Side-chain replacements in a minibinder designed against a GNAT family protein

The target was a protein from Bacillales belonging to the GNAT family, whose members typically transfer acyl groups from coenzyme A. The site lay along an exposed strand edge, with helices on either side. All structures and binding effects described here were computed, and none was measured.

The target sequence, possibly one domain of the protein, was: MSDCTSVWFGQLVDTHQSLAHEDRAHVFGIFRLEDGIHLGMVDFSTLARDGFHWGRVGYTIHNQHWQNGYGTEAVDLAMRIAFDDLNFQRIEAHINLDNEASVRLVERVGMSYECTREEFIFENDEWVDHLVYVKTKHRR

The 66-residue binder began as: SSSSRFLFRYVVLQILKAFRGEEPPDPSNLTPEEMKEAIKEIRELAEDKKSSARIRKRFGIIFVYS

This is the structural model for those sequences.
Amino acid sequence: MSDCTSVWFGQLVDTHQSLAHEDRAHVFGIFRLEDGIHLGMVDFSTLARDGFHWGRVGYTIHNQHWQNGYGTEAVDLAMRIAFDDLNFQRIEAHINLDNEASVRLVERVGMSYECTREEFIFENDEWVDHLVYVKTKHRR
Amino acid sequence: SSSSRFLFRYVVLQILKAFRGEEPPDPSNLTPEEMKEAIKEIRELAEDKKSSARIRKRFGIIFVYS
């Protein structure tokens, strides 16, 4: 047992519990059950509660398994968890204009294009546009 | 890789520890048969609605199926 392995996992668990306790974010590690490969992460950031119950989904899927559909399966399951267990009503994905893989993924999990937000986020010394894709609990 | 296989074994055993209440064996010492039995138990927990929710809440882990 490597000290790095147990420390890494402990930090992952601690970060998840701290953010979820504060309802700031809900972070999930994604593992393939068959052989235990760590496929990546899916997270939900709370944008507003009260009458909104509004969140943002983010994900990172490791490159070697992008084309096997695991990203779609992982995000689809995570979306159901977010609606059913985390009490979100509206979830957005904010996607760089040139990120076609993410667009295809969010479309496969039933999200719909809503708008483009101009100069939405500061990246690499400039403000860049983002696509906004949306899914709501009751629209399903 | 040995590090990713060790990580998965470690994660599986930590989950089972939480449900069994017993200290697990060293991940390096698991036989293939022991690992197959552990995965079978994890699959049963992941397929149960209450157990899978507990895994997510405690560890922040989602399993996907092959």

In the starting model, binder residues 60 to 64 formed backbone hydrogen bonds with target G29, F31 and L33. The binder's first helix lay against target T5, W8 and F9, and its third approached target H16, Q17 and D85. Each variant was compared with the parent sequence, the best design up to that point. Residues below are the binder's unless assigned to the target.

With S4→E + S28→N + V64→L, computed binding went up sharply. Positions 4 and 28 made no steady target contact before or after. Leucine at 64 kept valine's backbone hydrogen bonds and its packing against target I30, E73 and A74, while exchanging target R32 for L39. The longer hydrocarbon side chain probably filled this recess better, although it was not tested alone. This variant became the parent sequence.

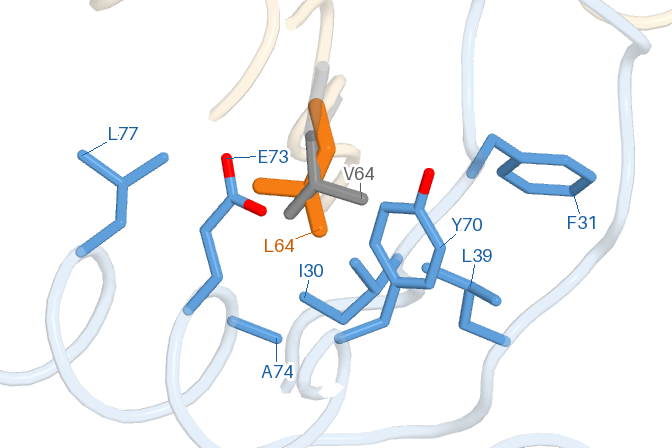
V64→L near target I30, L39, E73 and A74, with the old side chain gray, the new one orange and target residues blue. Only one of the repeated predictions is pictured each time, with dashes for its possible hydrogen bonds; only those that persist from model to model count as bonds in the text.

The modelled interface deteriorated greatly with Y10→M + K57→I + I61→Y. Methionine preserved the contacts with target S6 and F9. Isoleucine at 57 lay against target D85 and L86, but the backbone hydrogen bond to target H16 disappeared. I61 had touched both F9 and F31 of the target, whereas tyrosine touched only F31, suggesting a poor fit for a large ring between them.

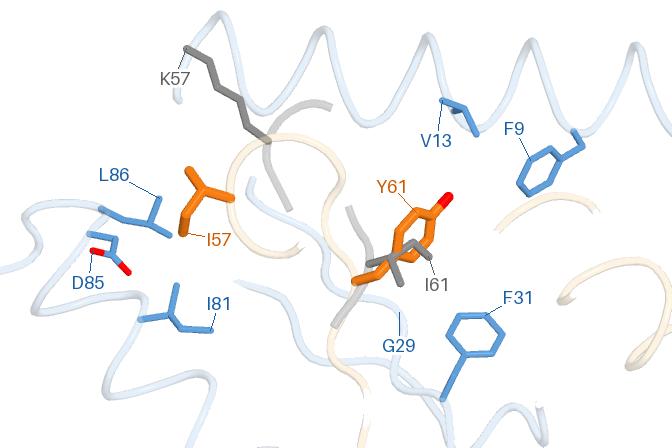
I61→Y and K57→I with target F9, F31, D85 and L86.

K57→L + I62→V + S66→L sent computed binding far down, and the binder could no longer be placed reliably. I62 had been lodged among target F28, I30, L77, A78 and I81, and S66 had hydrogen-bonded to target E73. Valine might underfill that hydrophobic pocket, and leucine's side chain cannot hydrogen-bond, but without a dependable model the cause remained uncertain.

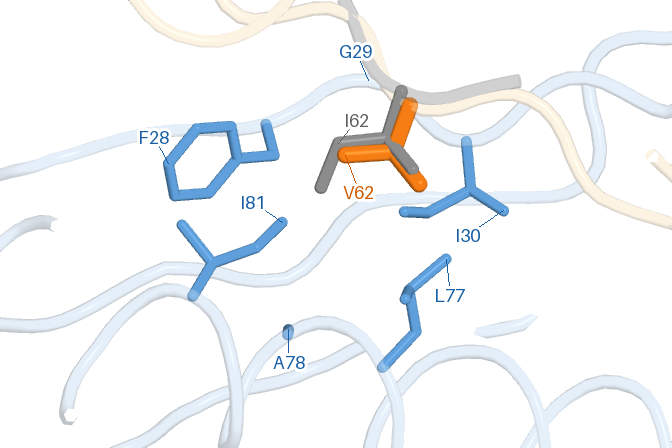
I62→V among target F28, I30, L77, A78 and I81.

For V11→I + R54→K + L64→V, computed binding went down. Isoleucine at 11 added target F31 to valine's contact with target F9, and position 54 had no steady partner in either form. Valine at 64 touched target Y70 but no longer reached target L39, making this reversion the likeliest source of the loss.

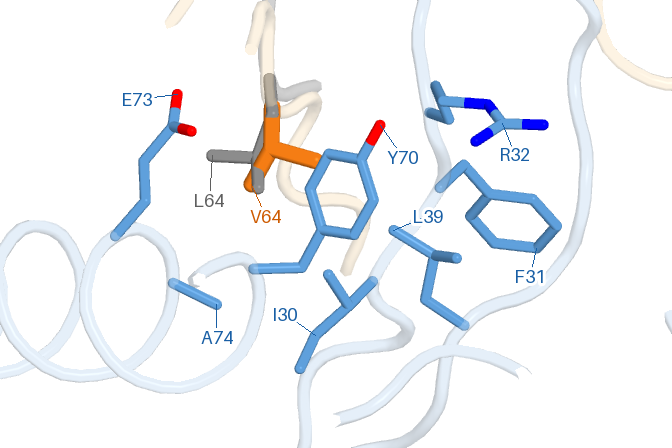
L64→V beside target I30, L39, Y70 and E73.

The combination V11→I + I39→V + R58→E improved the modelled interface. I11 again reached both F9 and F31 of the target, this time with L64 in place. V39 still touched target L33, and E58 kept the backbone hydrogen bond to target Q17. Isoleucine's extra carbon against the aromatic rings offered the simplest explanation, though the other replacements may have contributed. All three were carried forward in the new parent sequence.

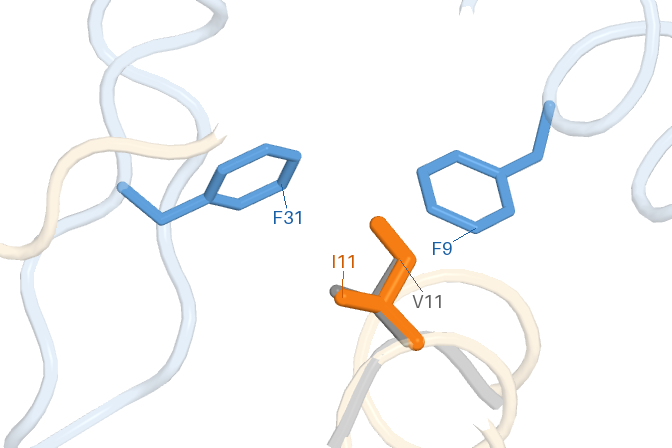
V11→I next to target F9 and F31.

Computed binding went down steeply with L7→F + F59→Y + I61→V. L7 had rested on target T5 and W8, but phenylalanine lay instead against target F9, V13 and F31. Y59 gave up target F9 and only grazed target V13 and Q17, while V61 also lost target F9 and I11 lost both its aromatic partners. The new ring at 7 appeared to displace the parent's packing.

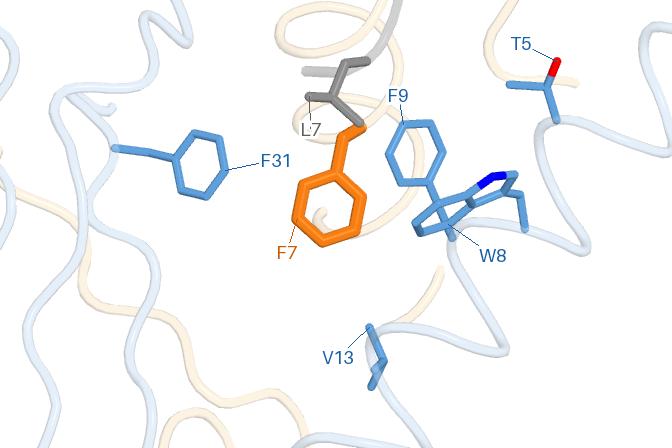
L7→F with target T5, W8, F9, V13 and F31.

I42→V + R56→Y + I61→V produced a large deterioration of the modelled interface. The shorter valines left position 42 scarcely in contact with target L33 and position 61 out of reach of target F9. Tyrosine at 56 still lay on target F28 and I81, but offered target D85 a neutral hydrogen bond in place of arginine's salt bridge, and the backbone bond to target H16 was lost.

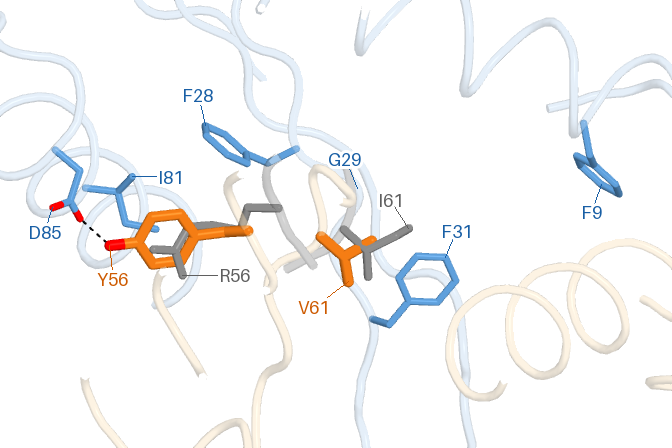
R56→Y and I61→V near target F9, F28, F31, I81 and D85.

Under L7→F + K57→S + F59→N, computed binding went far down and no trustworthy complex emerged. In the parent, L7 had packed against target T5 and W8, the K57 backbone had bonded to target H16, and F59 had met target F9. Small, polar asparagine would be a poor substitute for that aromatic contact, but the individual effects could not be separated.

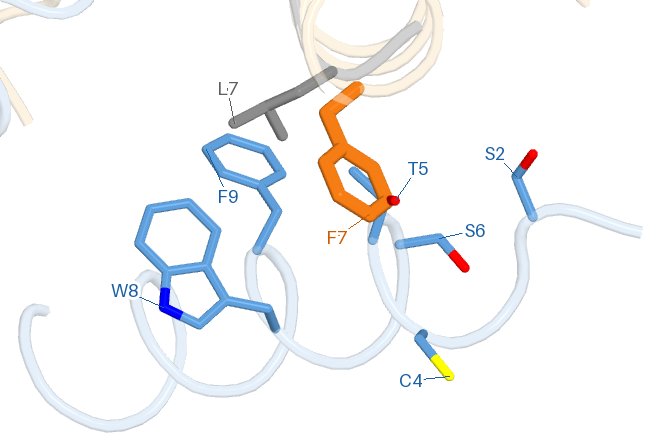
L7→F, laid onto the parent's pose, near target T5, S6, W8 and F9.

The modelled interface deteriorated markedly with F6→G + I62→L + F63→Y. Glycine abolished the contacts with target S2 and T5, and tends to destabilize helices. Leucine at 62 stayed in the pocket but missed target L77, suggesting that shape mattered there as well as hydrophobicity. Y63 retained target F31 and L33, although V39 and I42 both lost the latter.

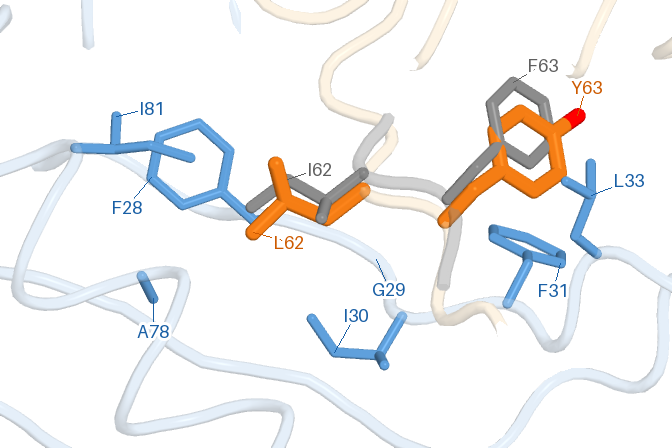
I62→L and F63→Y with target F28, I30, F31, L33 and I81.

V12→I + I42→L + L64→V brought computed binding down. Position 12 remained without a steady contact, and leucine at 42 touched target L33 as isoleucine had. Valine at 64 once more traded target L39 for Y70, and the repeated decline strengthened the case for leucine.

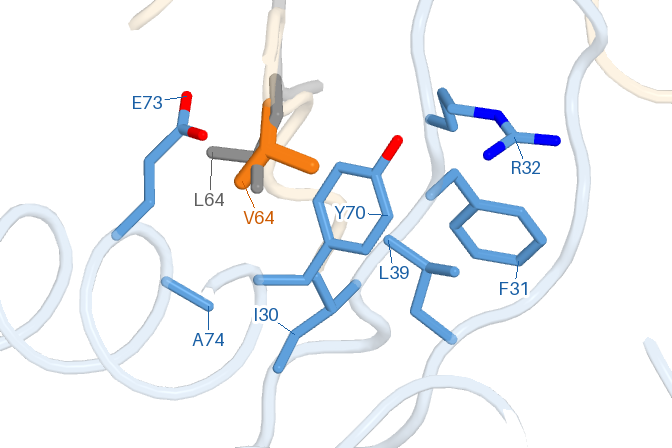
L64→V among target I30, L39, Y70 and A74.

With E58→P + I62→L + L64→F, the modelled interface deteriorated severely, leaving the binder's position uncertain. Proline could have distorted the helix whose backbone bonded to target Q17. The other replacements altered both strand side chains that had packed against target I30, and phenylalanine may have been too bulky for the recess at 64.

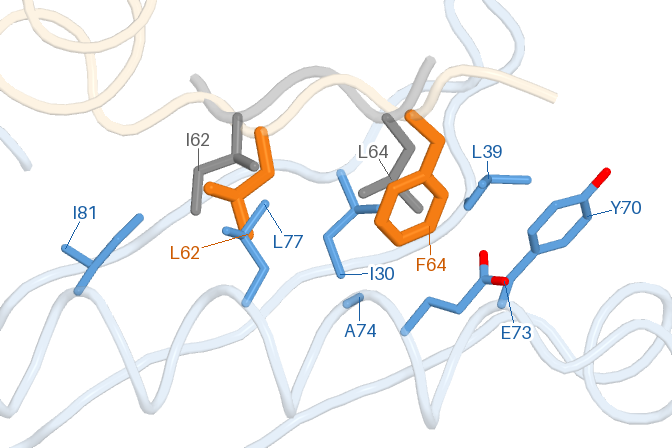
L64→F and I62→L near target I30, L39, A74, L77 and I81.

Computed binding went down heavily for R56→H + I61→R + F63→T, which also lacked a credible bound arrangement. Histidine is shorter than arginine and mostly neutral, so it was unlikely to preserve the salt bridge to target D85. Arginine at 61 and threonine at 63 brought charge and polarity to positions that had covered the nonpolar F9, F31 and L33 of the target.

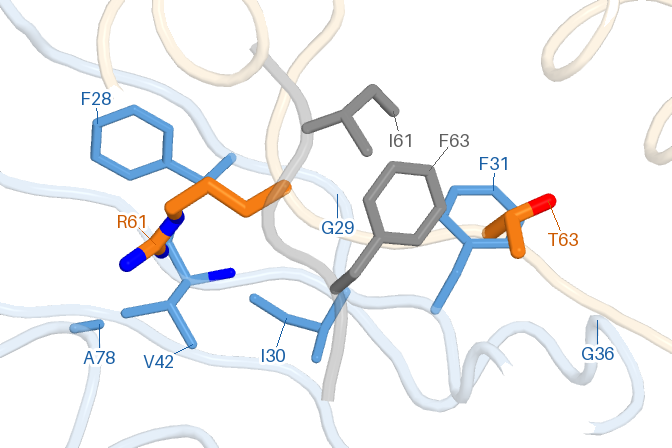
I61→R and F63→T, laid onto the parent's pose, near target F28, G29, I30 and F31.

R56→Y + G60→M + I61→V made the modelled interface deteriorate. Y56 kept only target I81, and V61 again lost target F9. Methionine preserved glycine's backbone bond to target G29 and added packing on target H16, Q17, A20, H26, V27 and F28. The decline was smaller than when I42→V accompanied the same replacements at 56 and 61, so methionine may have compensated in part, or keeping I42 may have helped.

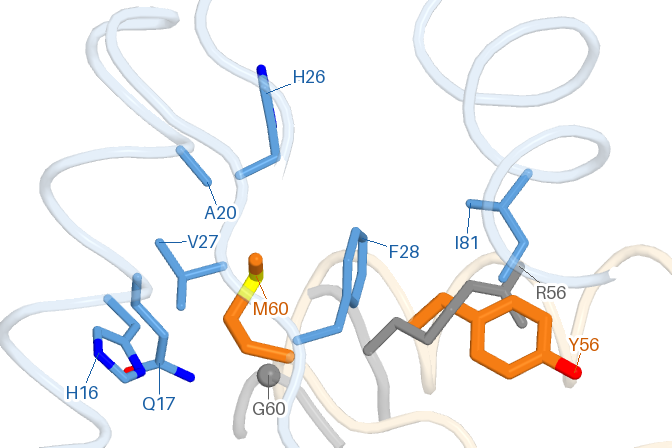
G60→M and R56→Y with target H16, Q17, A20, F28 and I81.

A large deterioration of the modelled interface followed G60→A + L64→A + S66→D. A60 gained a contact with target H16, but the K57 backbone bond to that residue vanished. A64 kept its backbone bonds while losing all of leucine's packing. Where serine had only brushed target E34, aspartate lay on target Y70 and close to E73, so charge repulsion probably compounded the emptied recess.

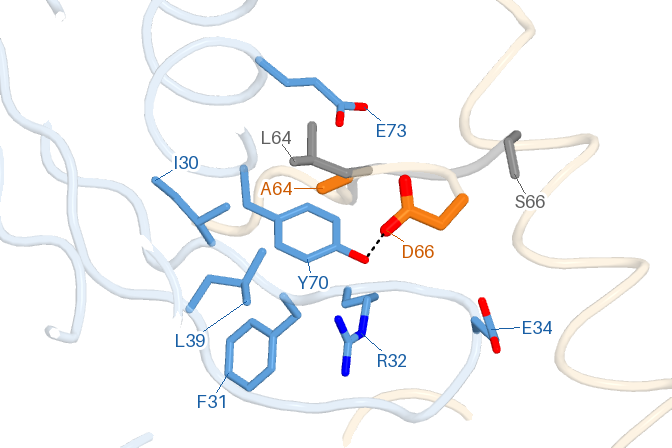
L64→A and S66→D beside target I30, L39, Y70 and E73.

For R56→V + F59→W + I61→V, computed binding went down substantially. Valine at 56 retained target F28 and I81 but neither polar interaction, with target D85 or H16. Tryptophan at 59 met target V13 instead of F9, and V61 likewise missed target F9, leaving that ring with less cover.

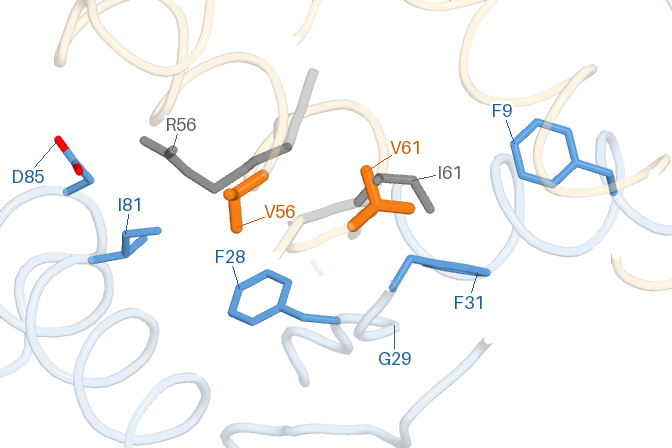
R56→V and I61→V near target F9, F28, F31, I81 and D85.

F8→S + I42→V + E58→T caused the modelled interface to deteriorate sharply. Serine exchanged the ring's packing on target L33 and G36 for a hydrogen bond to the backbone of target D35. V42 and V39 also lost target L33, while T58 kept the backbone bond to target Q17. The new polar contact seemed inadequate to offset the uncovering of that leucine.

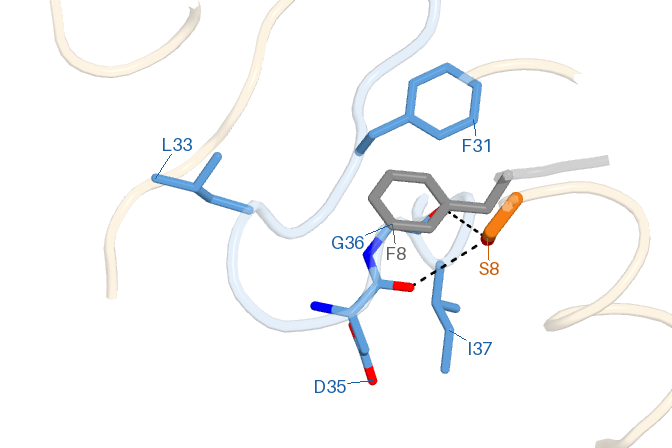
F8→S with target L33, D35 and G36.

Computed binding went far down with R56→Q + K57→S + E58→Y. The backbone bonds to target H16 and Q17 all survived, as did the packing of position 56 on target F28 and I81. The evident loss was the salt bridge to target D85, which neutral glutamine cannot form. This pointed to arginine's charge, although the neighbouring replacements may also have weakened the helix.

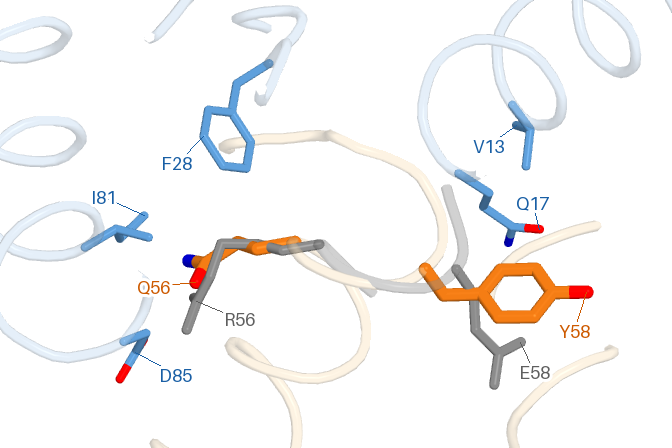
R56→Q and E58→Y near target Q17, F28, I81 and D85.

The modelled interface deteriorated strongly with S3→Q + E58→Q + L64→E. Q3 touched target M1, where serine had grazed target T5, and Q58 maintained the backbone bond to target Q17. Glutamate at 64 still reached target L39 but lost target I30 and A74. It also placed a negative charge beside target E73 in a largely nonpolar recess, a likely penalty.

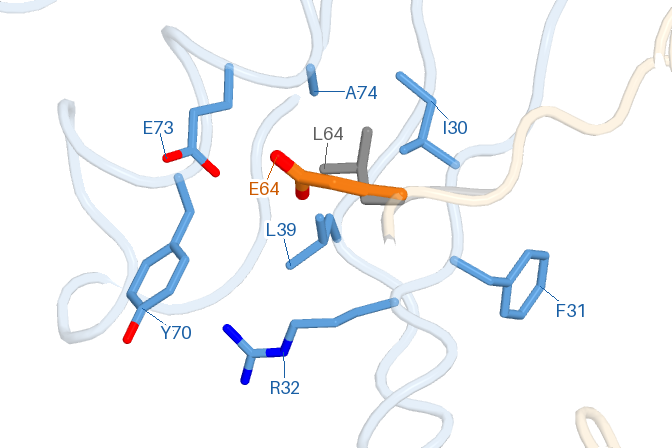
L64→E among target I30, L39, E73 and A74.

With I42→L + E58→K + L64→I, computed binding went down. L42 and K58 kept their predecessors' contacts, and I64 retained all of leucine's partners while adding target Y70. V39 lost target L33 and R56 lost target F28, but the contacts did not clearly explain the result. Isoleucine, like valine, branches next to the backbone and may have fitted less well at 64.

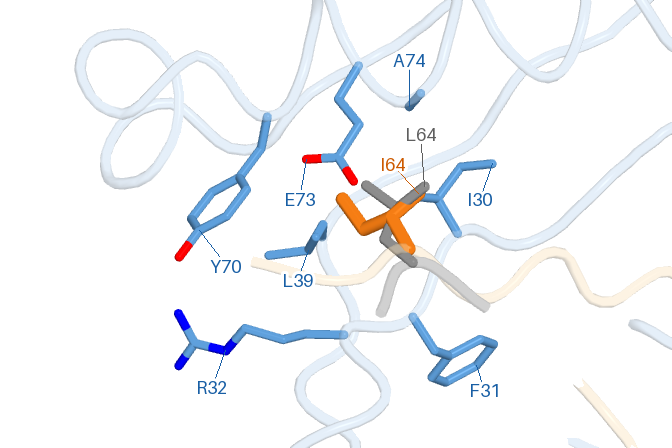
L64→I beside target I30, L39, Y70, E73 and A74.

The best design overall was the parent sequence carrying S4→E + V11→I + S28→N + I39→V + R58→E + V64→L. Its computed binding was far above that of the starting design, and its interface was predicted with confidence.

Its sequence was: SSSERFLFRYIVLQILKAFRGEEPPDPNNLTPEEMKEAVKEIRELAEDKKSSARIRKEFGIIFLYS

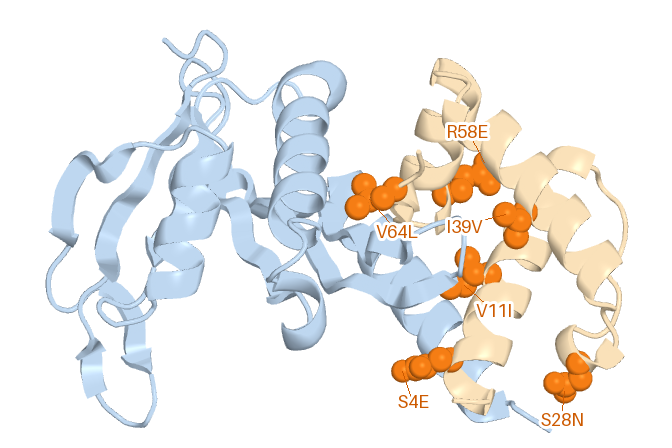
The final complex, with the target pale blue, the binder pale orange and side chains that differ from the start as orange spheres.

Because replacements always came in groups, the preferences of this target remained inferences. The predictions favored a binder strand paired with target G29, F31 and L33, with closely fitted hydrophobic side chains on both faces. On one face, isoleucine suited the pocket at 62, and leucine suited the recess at 64 better than smaller, larger, β-branched or acidic residues. On the other, I61, I11 and F59 covered target F9, while F63, F8 and I42 covered target L33. F6 and L7 rested on the target's first helix, and arginine at 56 combined packing on target F28 and I81 with a salt bridge to target D85. The predictions disfavored shortening I61 or I42, placing a ring at 7, removing the positive charge at 56, putting polar side chains on the hydrophobic patches, and bringing acidic ones near target E73.